Side-chain substitutions in a minibinder against a DeoR family regulator

The target is a DeoR family transcriptional regulator from Bacillota.

Target sequence: MKVEKRWEKIEEILSKSGSLSVQELASMLSVSETTIRRDLVKMESQNMIKRLWGGASTVAHETNENAHWQDDYILNFKRGVDTKRALSKYAASLIKDNDCVYLDAGSTTSFIPEYITSHNITIVTNGINNFQVLAEKNIRTYVPNGYINFGSSAIMSSETSGQLANLNFDLAFLGTSGLDEYAGFTTRNEHDAALKRSVLSRCGRSYILCDHSKFGMKRLYTFAGTDSVTLITDQKPDFMVEDMILVDTE

Starting binder sequence: SREELLKEAEELIKEHKEIANAGELTMEDLIDLYLSINQRGFSIWVGIWKDEKGHYQFEIEIYQN

A model of the two together, with the target as the first chain:
Amino acid sequence: MKVEKRWEKIEEILSKSGSLSVQELASMLSVSETTIRRDLVKMESQNMIKRLWGGASTVAHETNENAHWQDDYILNFKRGVDTKRALSKYAASLIKDNDCVYLDAGSTTSFIPEYITSHNITIVTNGINNFQVLAEKNIRTYVPNGYINFGSSAIMSSETSGQLANLNFDLAFLGTSGLDEYAGFTTRNEHDAALKRSVLSRCGRSYILCDHSKFGMKRLYTFAGTDSVTLITDQKPDFMVEDMILVDTE
Amino acid sequence: SREELLKEAEELIKEHKEIANAGELTMEDLIDLYLSINQRGFSIWVGIWKDEKGHYQFEIEIYQN
């Protein structure tokens, strides 16, 4: 298939579907994924499409579910960067040589890799955004299979939770979308909740990193109680959390 | 089939090794490779580093649960 015709088909397909993965486009067009990726790079440079992690969408993507998911991640990442770095720096100091560490996806835990100074560690992560820093530090990484939630840049599915339930971690760092007095630590996605429950059941040294902006926010799914895991945070909530580490962010 | 998916994943790794050997591999290429293998239902062990010329190199082991 000639390049011009293939690009026309990519645009036509995306106009009907909003967004698709590289694998889906390659299958539909009967070409290699490498060919699709190179097409998408060039098409994006000409403002014909927008690239997403593992896929593409139309430029006019206001109705594109995947584009909204990427924007939400970027906004959450930028909020309170100094505080997130302080929490992450403290968390990284808890890692010992030879640890196998679960590292959650998300903006609050994303700074942990840059502060790791321990040696011979292994990271298990469902977060796509963790790779660059882990690569630059030559850290052995395990990445489970599952489906991508583009909004969070995280892999989560029932298969992902099942795989994590069979692993044993020395240490785990999780994020949260909200901490409520009654509901505890909560998240917006059922699969994210199941995944976090699986990790917590396999690790006695587990920590949730959460700045005060998440206090009083109750999301649909609970994954831990306020009495079941250690909170690393910048401010004390106005309700009881059994185990807490306050990090000086000044 | 799972056997066909594994063969496809191994071919993707080989293609990306050729890009890495040419000194042209980017982090985006590596993430795309991982996502392509993951979407085929495989977990992976990954080692990524920069060589003496500052180019990305990698090792991937496909894990069948």
């Amino acid at each position: 298939m000639k390049v011009e015709k293939r690009w026309e088909k990519i645009e036509e397909i995306l106009s009907k579907s909003g967004s698709l993965s590289v694998q889906e486009l390659a299958s539909m067009l009967s070409v290699s994924e490498t060919t699709i990726r190179r097409d998408l790079v060039k098409m994006e440079s000409q403002n014909m499409i927008k690239r997403l992690w593992g896929g593409a969408s139309t430029v006019a993507h206001e109705t594109n579910e995947n584009a909204h998911w990427q924007d939400d991640y970027i906004l959450n990442f930028k909020r309170g960067v100094d505080t997130k770095r302080a929490l992450s720096k403290y968390a990284a100091s808890l890692i010992k040589d030879n640890d196998c560490v679960y590292l959650d996806a998300g903006s609050t835990t994303s700074f942990i890799p840059e502060y790791i100074t321990s040696h011979n560690i292994t990271i298990v992560t469902n977060g796509i955004n963790n790779f660059q820093v882990l690569a630059e530090k030559n850290i052995r990484t395990y990445v489970p299979n599952g489906y991508i939630n583009f909004g969070s840049s995280a892999i989560m599915s029932s298969e992902t939770s099942g795989q994590l339930a069979n692993l044993n971690f020395d240490l785990a760092f999780l994020g949260t979308s909200g901490l409520d007095e009654y509901a505890g630590f909560t998240t917006r996605n059922e699969h994210d909740a199941a995944l976090k429950r699986s990790v917590l059941s396999r690790c006695g040294r587990s920590y949730i990193l959460c700045d005060h902006s998440k206090f009083g926010m109750k999301r649909l799914y609970t994954f831990a109680g306020t009495d079941s895991v250690t909170l690393i945070t910048d401010q004390k909530p106005d309700f009881m959390v059994e185990d807490m580490i306050l990090v000086d962010t000044e | 089939s799972r056997e066909e998916l594994l063969k496809e994943a191994e071919e993707l790794i080989k293609e990306h090794k050729e890009i890495a050997n040419a000194g042209e591999l980017t982090m985006e290429d590596l993430i795309d490779l991982y996502l392509s293998i993951n979407q085929r239902g495989f977990s992976i062990w990954v080692g990524i580093w920069k060589d003496e010329k500052g180019h990305y190199q990698f090792e991937i082991e496909i894990y069948q649960n």

Nothing here has been measured; all structures and outcomes are computed predictions.

Round 1 makes the substitution N38W. Taken alone, it is predicted to bind the target less tightly than the starting design, which remains the running best. Asn38, in the binder's second helix, hydrogen-bonds to the backbone of target Pro144 and rests against target Asn145. The variant cannot be placed reliably, so its contacts are unknown, but an indole may be too bulky to lie so close to this target loop.

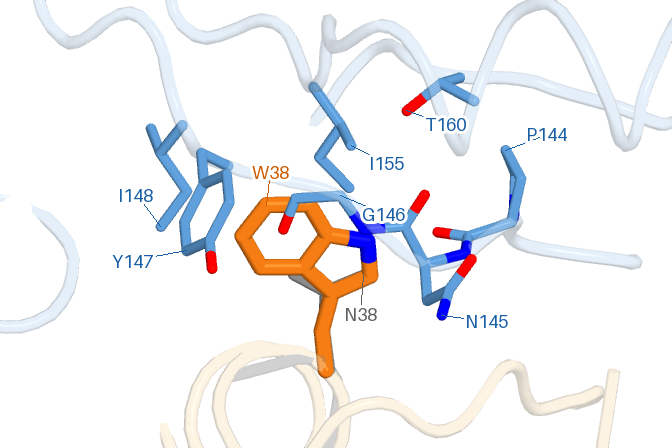
N38W laid onto the earlier pose near target Pro144, Asn145 and Ile155, with the old side chain gray, the new one orange and target residues blue. Only one of the repeated predictions is pictured each time, with dashes for its possible hydrogen bonds; the text counts only contacts that most of the models share.

Round 2 makes Y63L, and modelled binding is about unchanged. Tyr63, in a loop near the binder's C-terminus, has no consistent partner, whereas leucine touches target Tyr142. The added contact brings no evident benefit and is not kept.

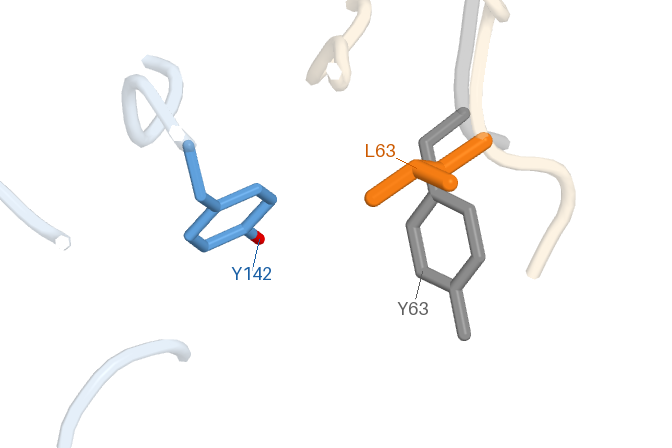
Y63L beside target Tyr142.

Round 3 brings Y34I, which is expected to bind far more tightly than the running best. On the binder's second helix, Tyr34 lies against target Val143 and Ile155 and hydrogen-bonds to the Pro144 backbone. Isoleucine gives up that bond and Ile155, keeps Val143 and reaches target Phe131. Elsewhere, binder Asn38 gains target Ile155, while binder Met27 and Trp49 part from target Phe131 and Asn138, respectively. A compact, branched hydrocarbon seems to suit this nonpolar patch better than a long phenol. Y34I is carried forward.

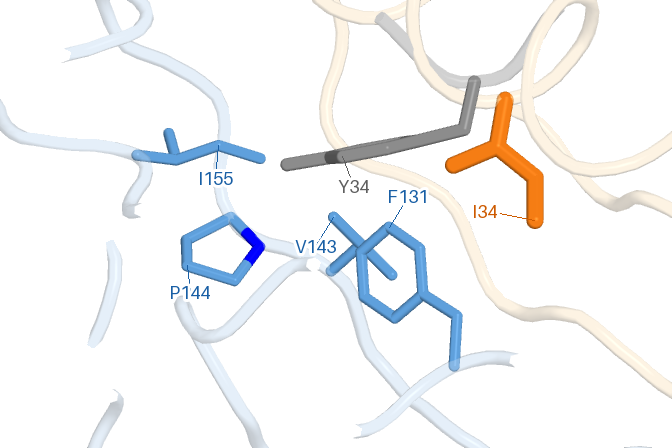
Y34I with target Phe131, Val143, Pro144 and Ile155.

If M27F is made, as in round 4, binding is predicted to be poorer. Met27, early in the binder's second helix, touches Gln132 and Ala135 on a target helix. Phenylalanine keeps Gln132 but exchanges Ala135 for Phe131. A flexible chain may follow this surface better than a rigid ring, and methionine stays.

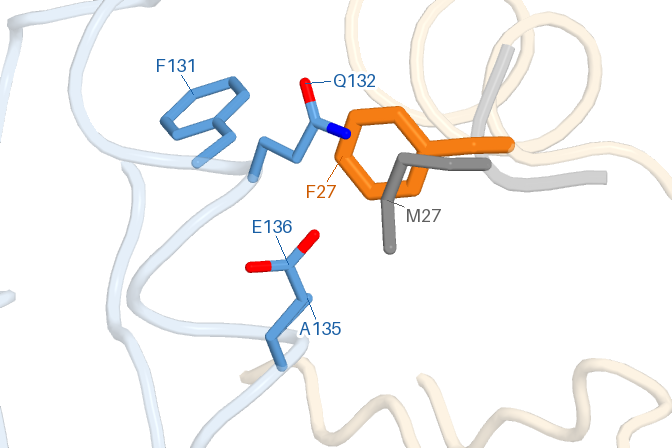
M27F with target Phe131, Gln132 and Ala135.

Round 5 repeats Y63L, now alongside binder Ile34, and the prediction is weaker binding than the running best. In this background binder Tyr63 already meets target Tyr142. Leucine does too, but the hydrogen bond from binder Ser43 to Tyr142 disappears. The same substitution now disturbs an existing arrangement, which may explain the different result. Tyr63 is retained.

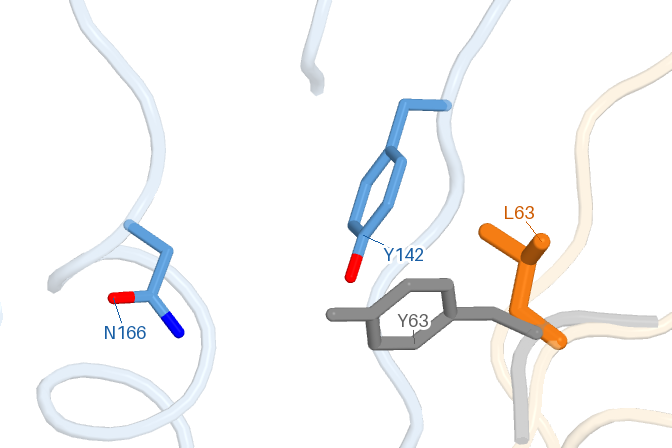
Y63L with target Tyr142 and Asn166.

Round 6 combines E28Q/S36G/Q39M in the binder's second helix, and computed binding is severely impaired. Gln28 still touches target Arg51 and Trp53 but lacks the salt bridge that Glu28 makes to the arginine. Position 36 only grazes the target as either serine or glycine, although glycine generally destabilizes helices. Met39 adds target Ser21 and Tyr147 but forfeits the hydrogen bond from Gln39 to the target's Gly146 backbone. Among other losses, binder Leu35 separates from target Trp53. No single substitution can be blamed, and none is kept.

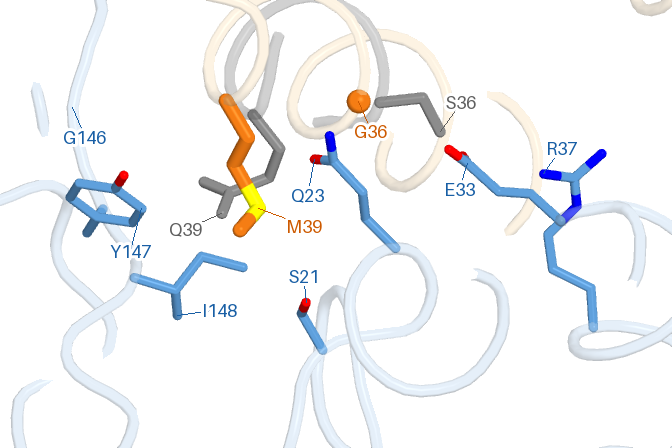
Q39M and S36G with target Ser21, Gln23, Glu33, Gly146 and Ile148.

Round 7 tries I34M, predicted to be looser than the running best. Binder Ile34 spans target Phe131 and Val143, while methionine reaches only Phe131. Since both tyrosine and methionine fare worse here, the short, branched shape probably matters as well as hydrophobicity. Ile34 stays.

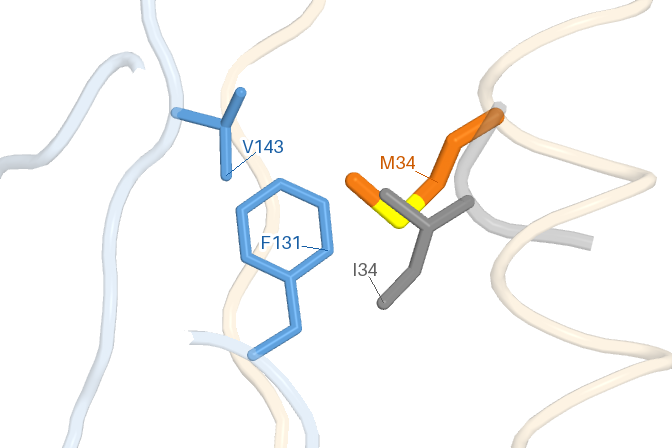
I34M with target Phe131 and Val143.

With L35E in round 8, binding is expected to be far poorer. Leu35, on the binder's second helix, sits among target Trp53, Ile128 and Ile148. No dependable bound arrangement emerges for the variant, and it is dropped. A likely reason is the cost of stripping water from a carboxylate in such nonpolar surroundings.

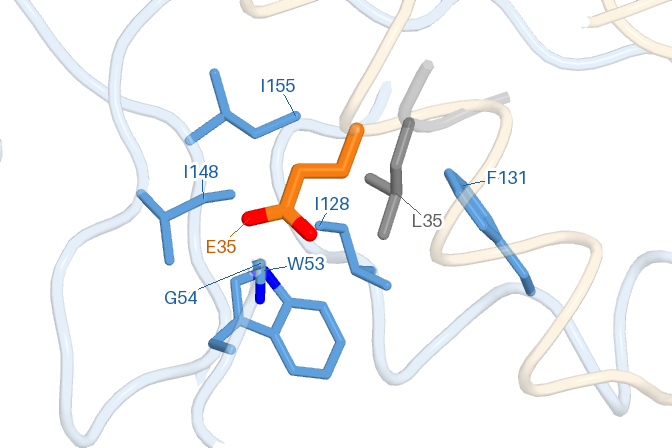
L35E with target Trp53, Ile128, Phe131 and Ile148.

Round 9 makes R40Y/V46M/E61D. Taken together, these are predicted to bind less tightly than the running best. On the binder's second helix, Tyr40 replaces a salt bridge to target Glu33 with a hydrogen bond and also touches target Gln23. On its first strand, Met46 preserves the backbone pairing with target Thr141 and adds packing there. On its second strand, the shorter Asp61 loses a salt bridge to target Arg140. Binder Gly41 and Ser43 also lose hydrogen bonds to target Asn145. The polar losses may outweigh the new packing, but the effects cannot be separated, and the set is discarded.

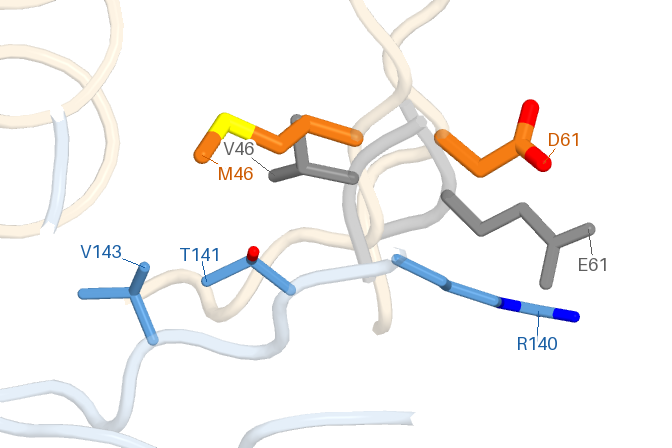
V46M and E61D with target Arg140, Thr141 and Val143.

Round 10 makes W45L, and modelled binding is greatly improved. Trp45, on the binder's first strand, covers target Thr122, Arg140, Thr141 and Tyr142, of which leucine keeps only Arg140 and Tyr142. The helix contacts shift as well: binder Ile31 gains target Gln132, binder Leu35 trades target Ile148 for Phe131, and binder Ile34 and Asn38 leave target Val143 and Asn145. The local contacts do not explain the gain, though a smaller side chain may let the helix settle differently. W45L joins Y34I in the running best.

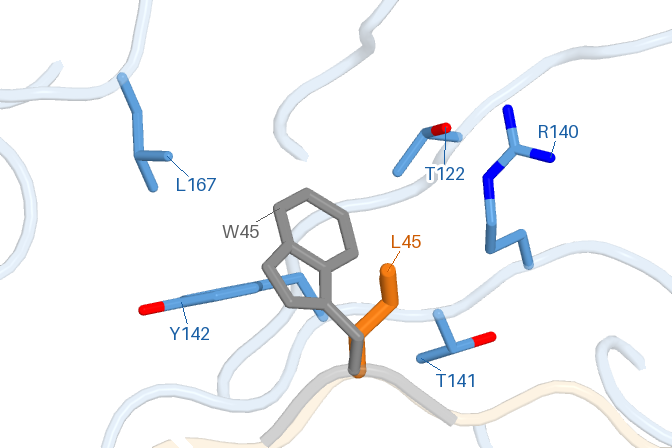
W45L with target Thr122, Arg140, Thr141 and Tyr142.

Round 11 brings L45Y, expected to be far looser than the running best. Tyrosine touches the same target residues as leucine, Arg140 and Tyr142, yet the helix contact changes of round 10 are all reversed. This supports the inference that an aromatic ring here affects how the rest of the binder sits. Leu45 is kept.

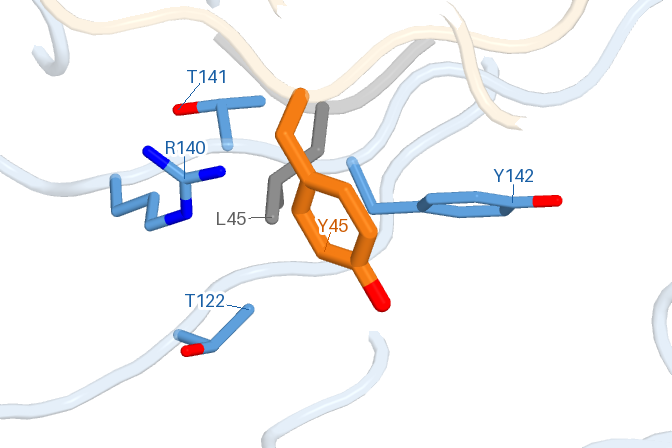
L45Y with target Thr122, Arg140, Thr141 and Tyr142.

If L35I is made, in round 12, predicted binding is much poorer. Binder Leu35 now contacts target Trp53, Ile128 and Phe131. Isoleucine holds Ile128 and picks up Ile148 but loses the aromatic partners. Hydrogen bonds from binder Ser36 and Gln39 to target Arg37 and Gly146 also vanish. Branching nearer the backbone apparently fits this site poorly, even at equal size, so leucine remains.

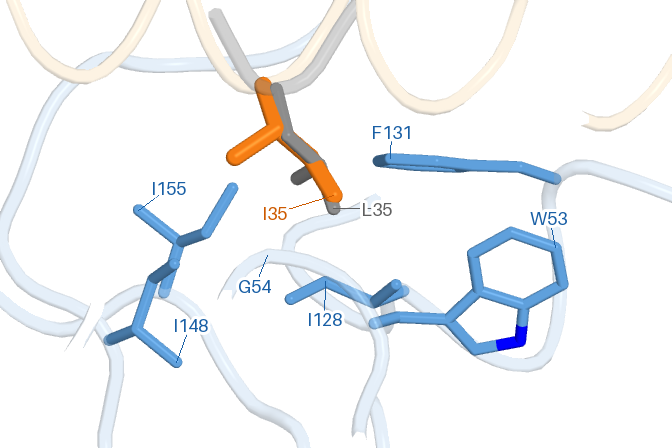
L35I with target Trp53, Ile128, Phe131 and Ile148.

Round 13 makes I31Y, which on its own is predicted to bind far less tightly than the running best. Ile31, on the binder's second helix, lies against target Trp53, Phe131 and Gln132. Tyrosine keeps these, adds target Ile128, and hydrogen-bonds to the backbone of Ile128 and Gln132. However, binder Met27 loses target Ala135 and binder Leu35 loses target Phe131. The ring's richer contacts do not account for the result; its bulk may push neighboring residues out of place. Ile31 stays.

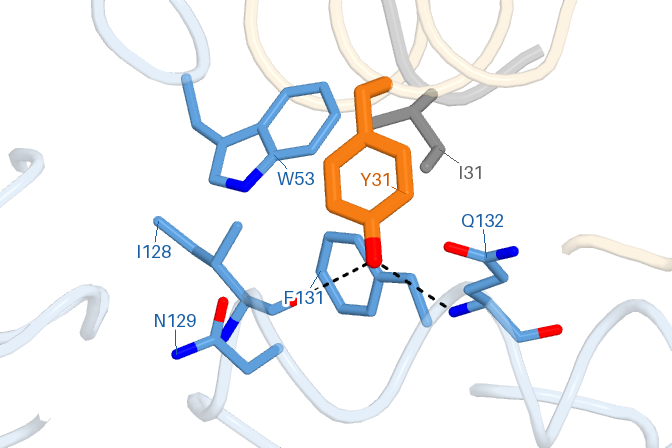
I31Y with target Trp53, Ile128, Phe131 and Gln132.

Round 14 combines E28Q/N38V/S43P, and computed binding is essentially unchanged. Binder Gln28 loses the salt bridge to target Arg51, which binder Asp32 takes over at the expense of its own to target Arg37. Binder Val38 gives up the hydrogen bond to target Pro144, but nestles against Val143, Pro144, Asn145 and Ile155 and pairs its backbone with Gly146. In the binder's loop, Pro43 lacks the serine's hydrogen bonds to target Asn145 and Gln163. Gains and losses may cancel, and the running best stands.

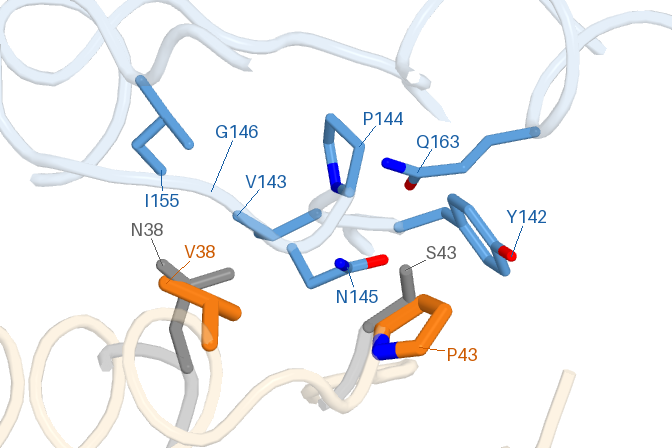
S43P and N38V with target Tyr142, Pro144, Asn145, Ile155 and Gln163.

Round 15 tries Q39E, predicted to be much looser than the running best. Binder Gln39 hydrogen-bonds to the backbone of target Gly146 and leans on target Ile148. The variant's position on the target is too uncertain to read contacts from, and it is set aside. Glutamate has nearly the same shape, so the added charge or the missing amide donor is the plausible cause.

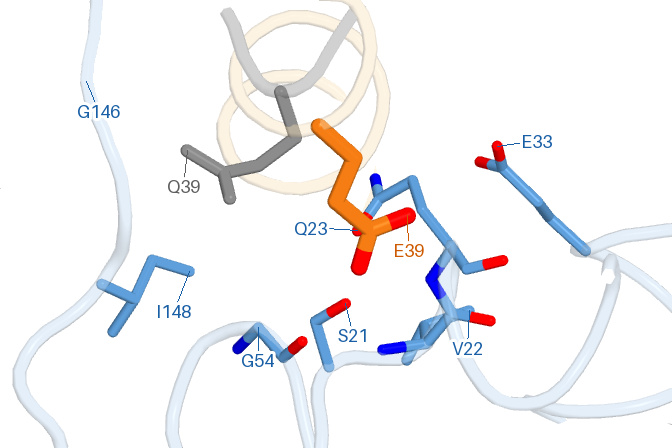
Q39E laid onto the earlier pose near target Gln23, Glu33, Gly146 and Ile148.

With N38V/L45W/G47N in round 16, binding is expected to be better. Binder Val38 again exchanges the asparagine's hydrogen bond for packing against target Val143, Pro144, Asn145 and Ile155 and a backbone bond to Gly146. On the binder's first strand, Trp45 regains target Thr122 and Thr141, and Asn47 reaches target Arg140 where glycine had no lasting contact. Binder Ile34 recovers target Val143, and binder Leu35 trades target Phe131 for Ile148 and Ile155, while binder Ile31 and Gln39 let go of target Gln132 and Gly146. No substitution can take sole credit. Tryptophan fares far worse than leucine in round 10, so its companions may either offset that cost or remove it. All three are carried forward.

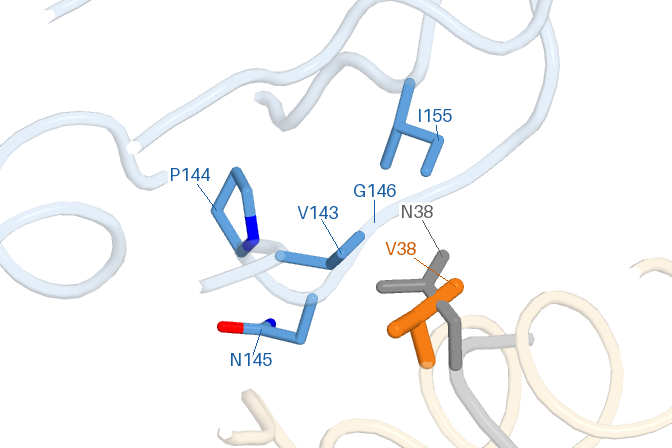
N38V with target Val143, Pro144, Asn145, Gly146 and Ile155.

The best design overall is this variant, which differs from the start by Y34I/N38V/G47N. Its interface is modelled with confidence, and it is predicted to bind far better than the starting design.

Final binder sequence: SREELLKEAEELIKEHKEIANAGELTMEDLIDLILSIVQRGFSIWVNIWKDEKGHYQFEIEIYQN

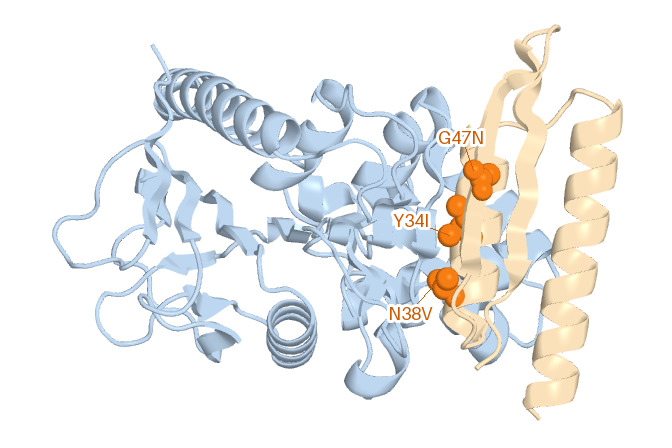
The whole final complex, with the target pale blue, the binder pale orange and the side chains that differ from the start as orange spheres.

The predictions favor a binder helix that presents closely fitted nonpolar side chains to target Trp53, Ile128, Phe131, Val143 and their neighbors: flexible methionine at 27, isoleucine at 31 and 34, and leucine at 35. Valine at 38 extends this face, though it is supported only in combination. Around it, the favored binder keeps a neutral amide at 39 and salt bridges from Glu28, Asp32 and Arg40 to target Arg51, Arg37 and Glu33. Binder Ile44 and Val46 pair their backbones with target Val143 and Thr141, while binder Ser43 and Tyr63 meet target Tyr142. At binder position 45, leucine is preferred as a single change, and tryptophan is accommodated alongside Val38 and Asn47.

The predictions disfavor the aromatic residues tried at binder positions 27, 31, 34 and 38, tyrosine at 45, and glutamate at 35 or 39. Even conservative choices, such as methionine at 34, isoleucine at 35 or leucine at 63 once Ile34 is present, lower predicted binding, which suggests that this surface rewards side-chain shape more than hydrophobicity alone.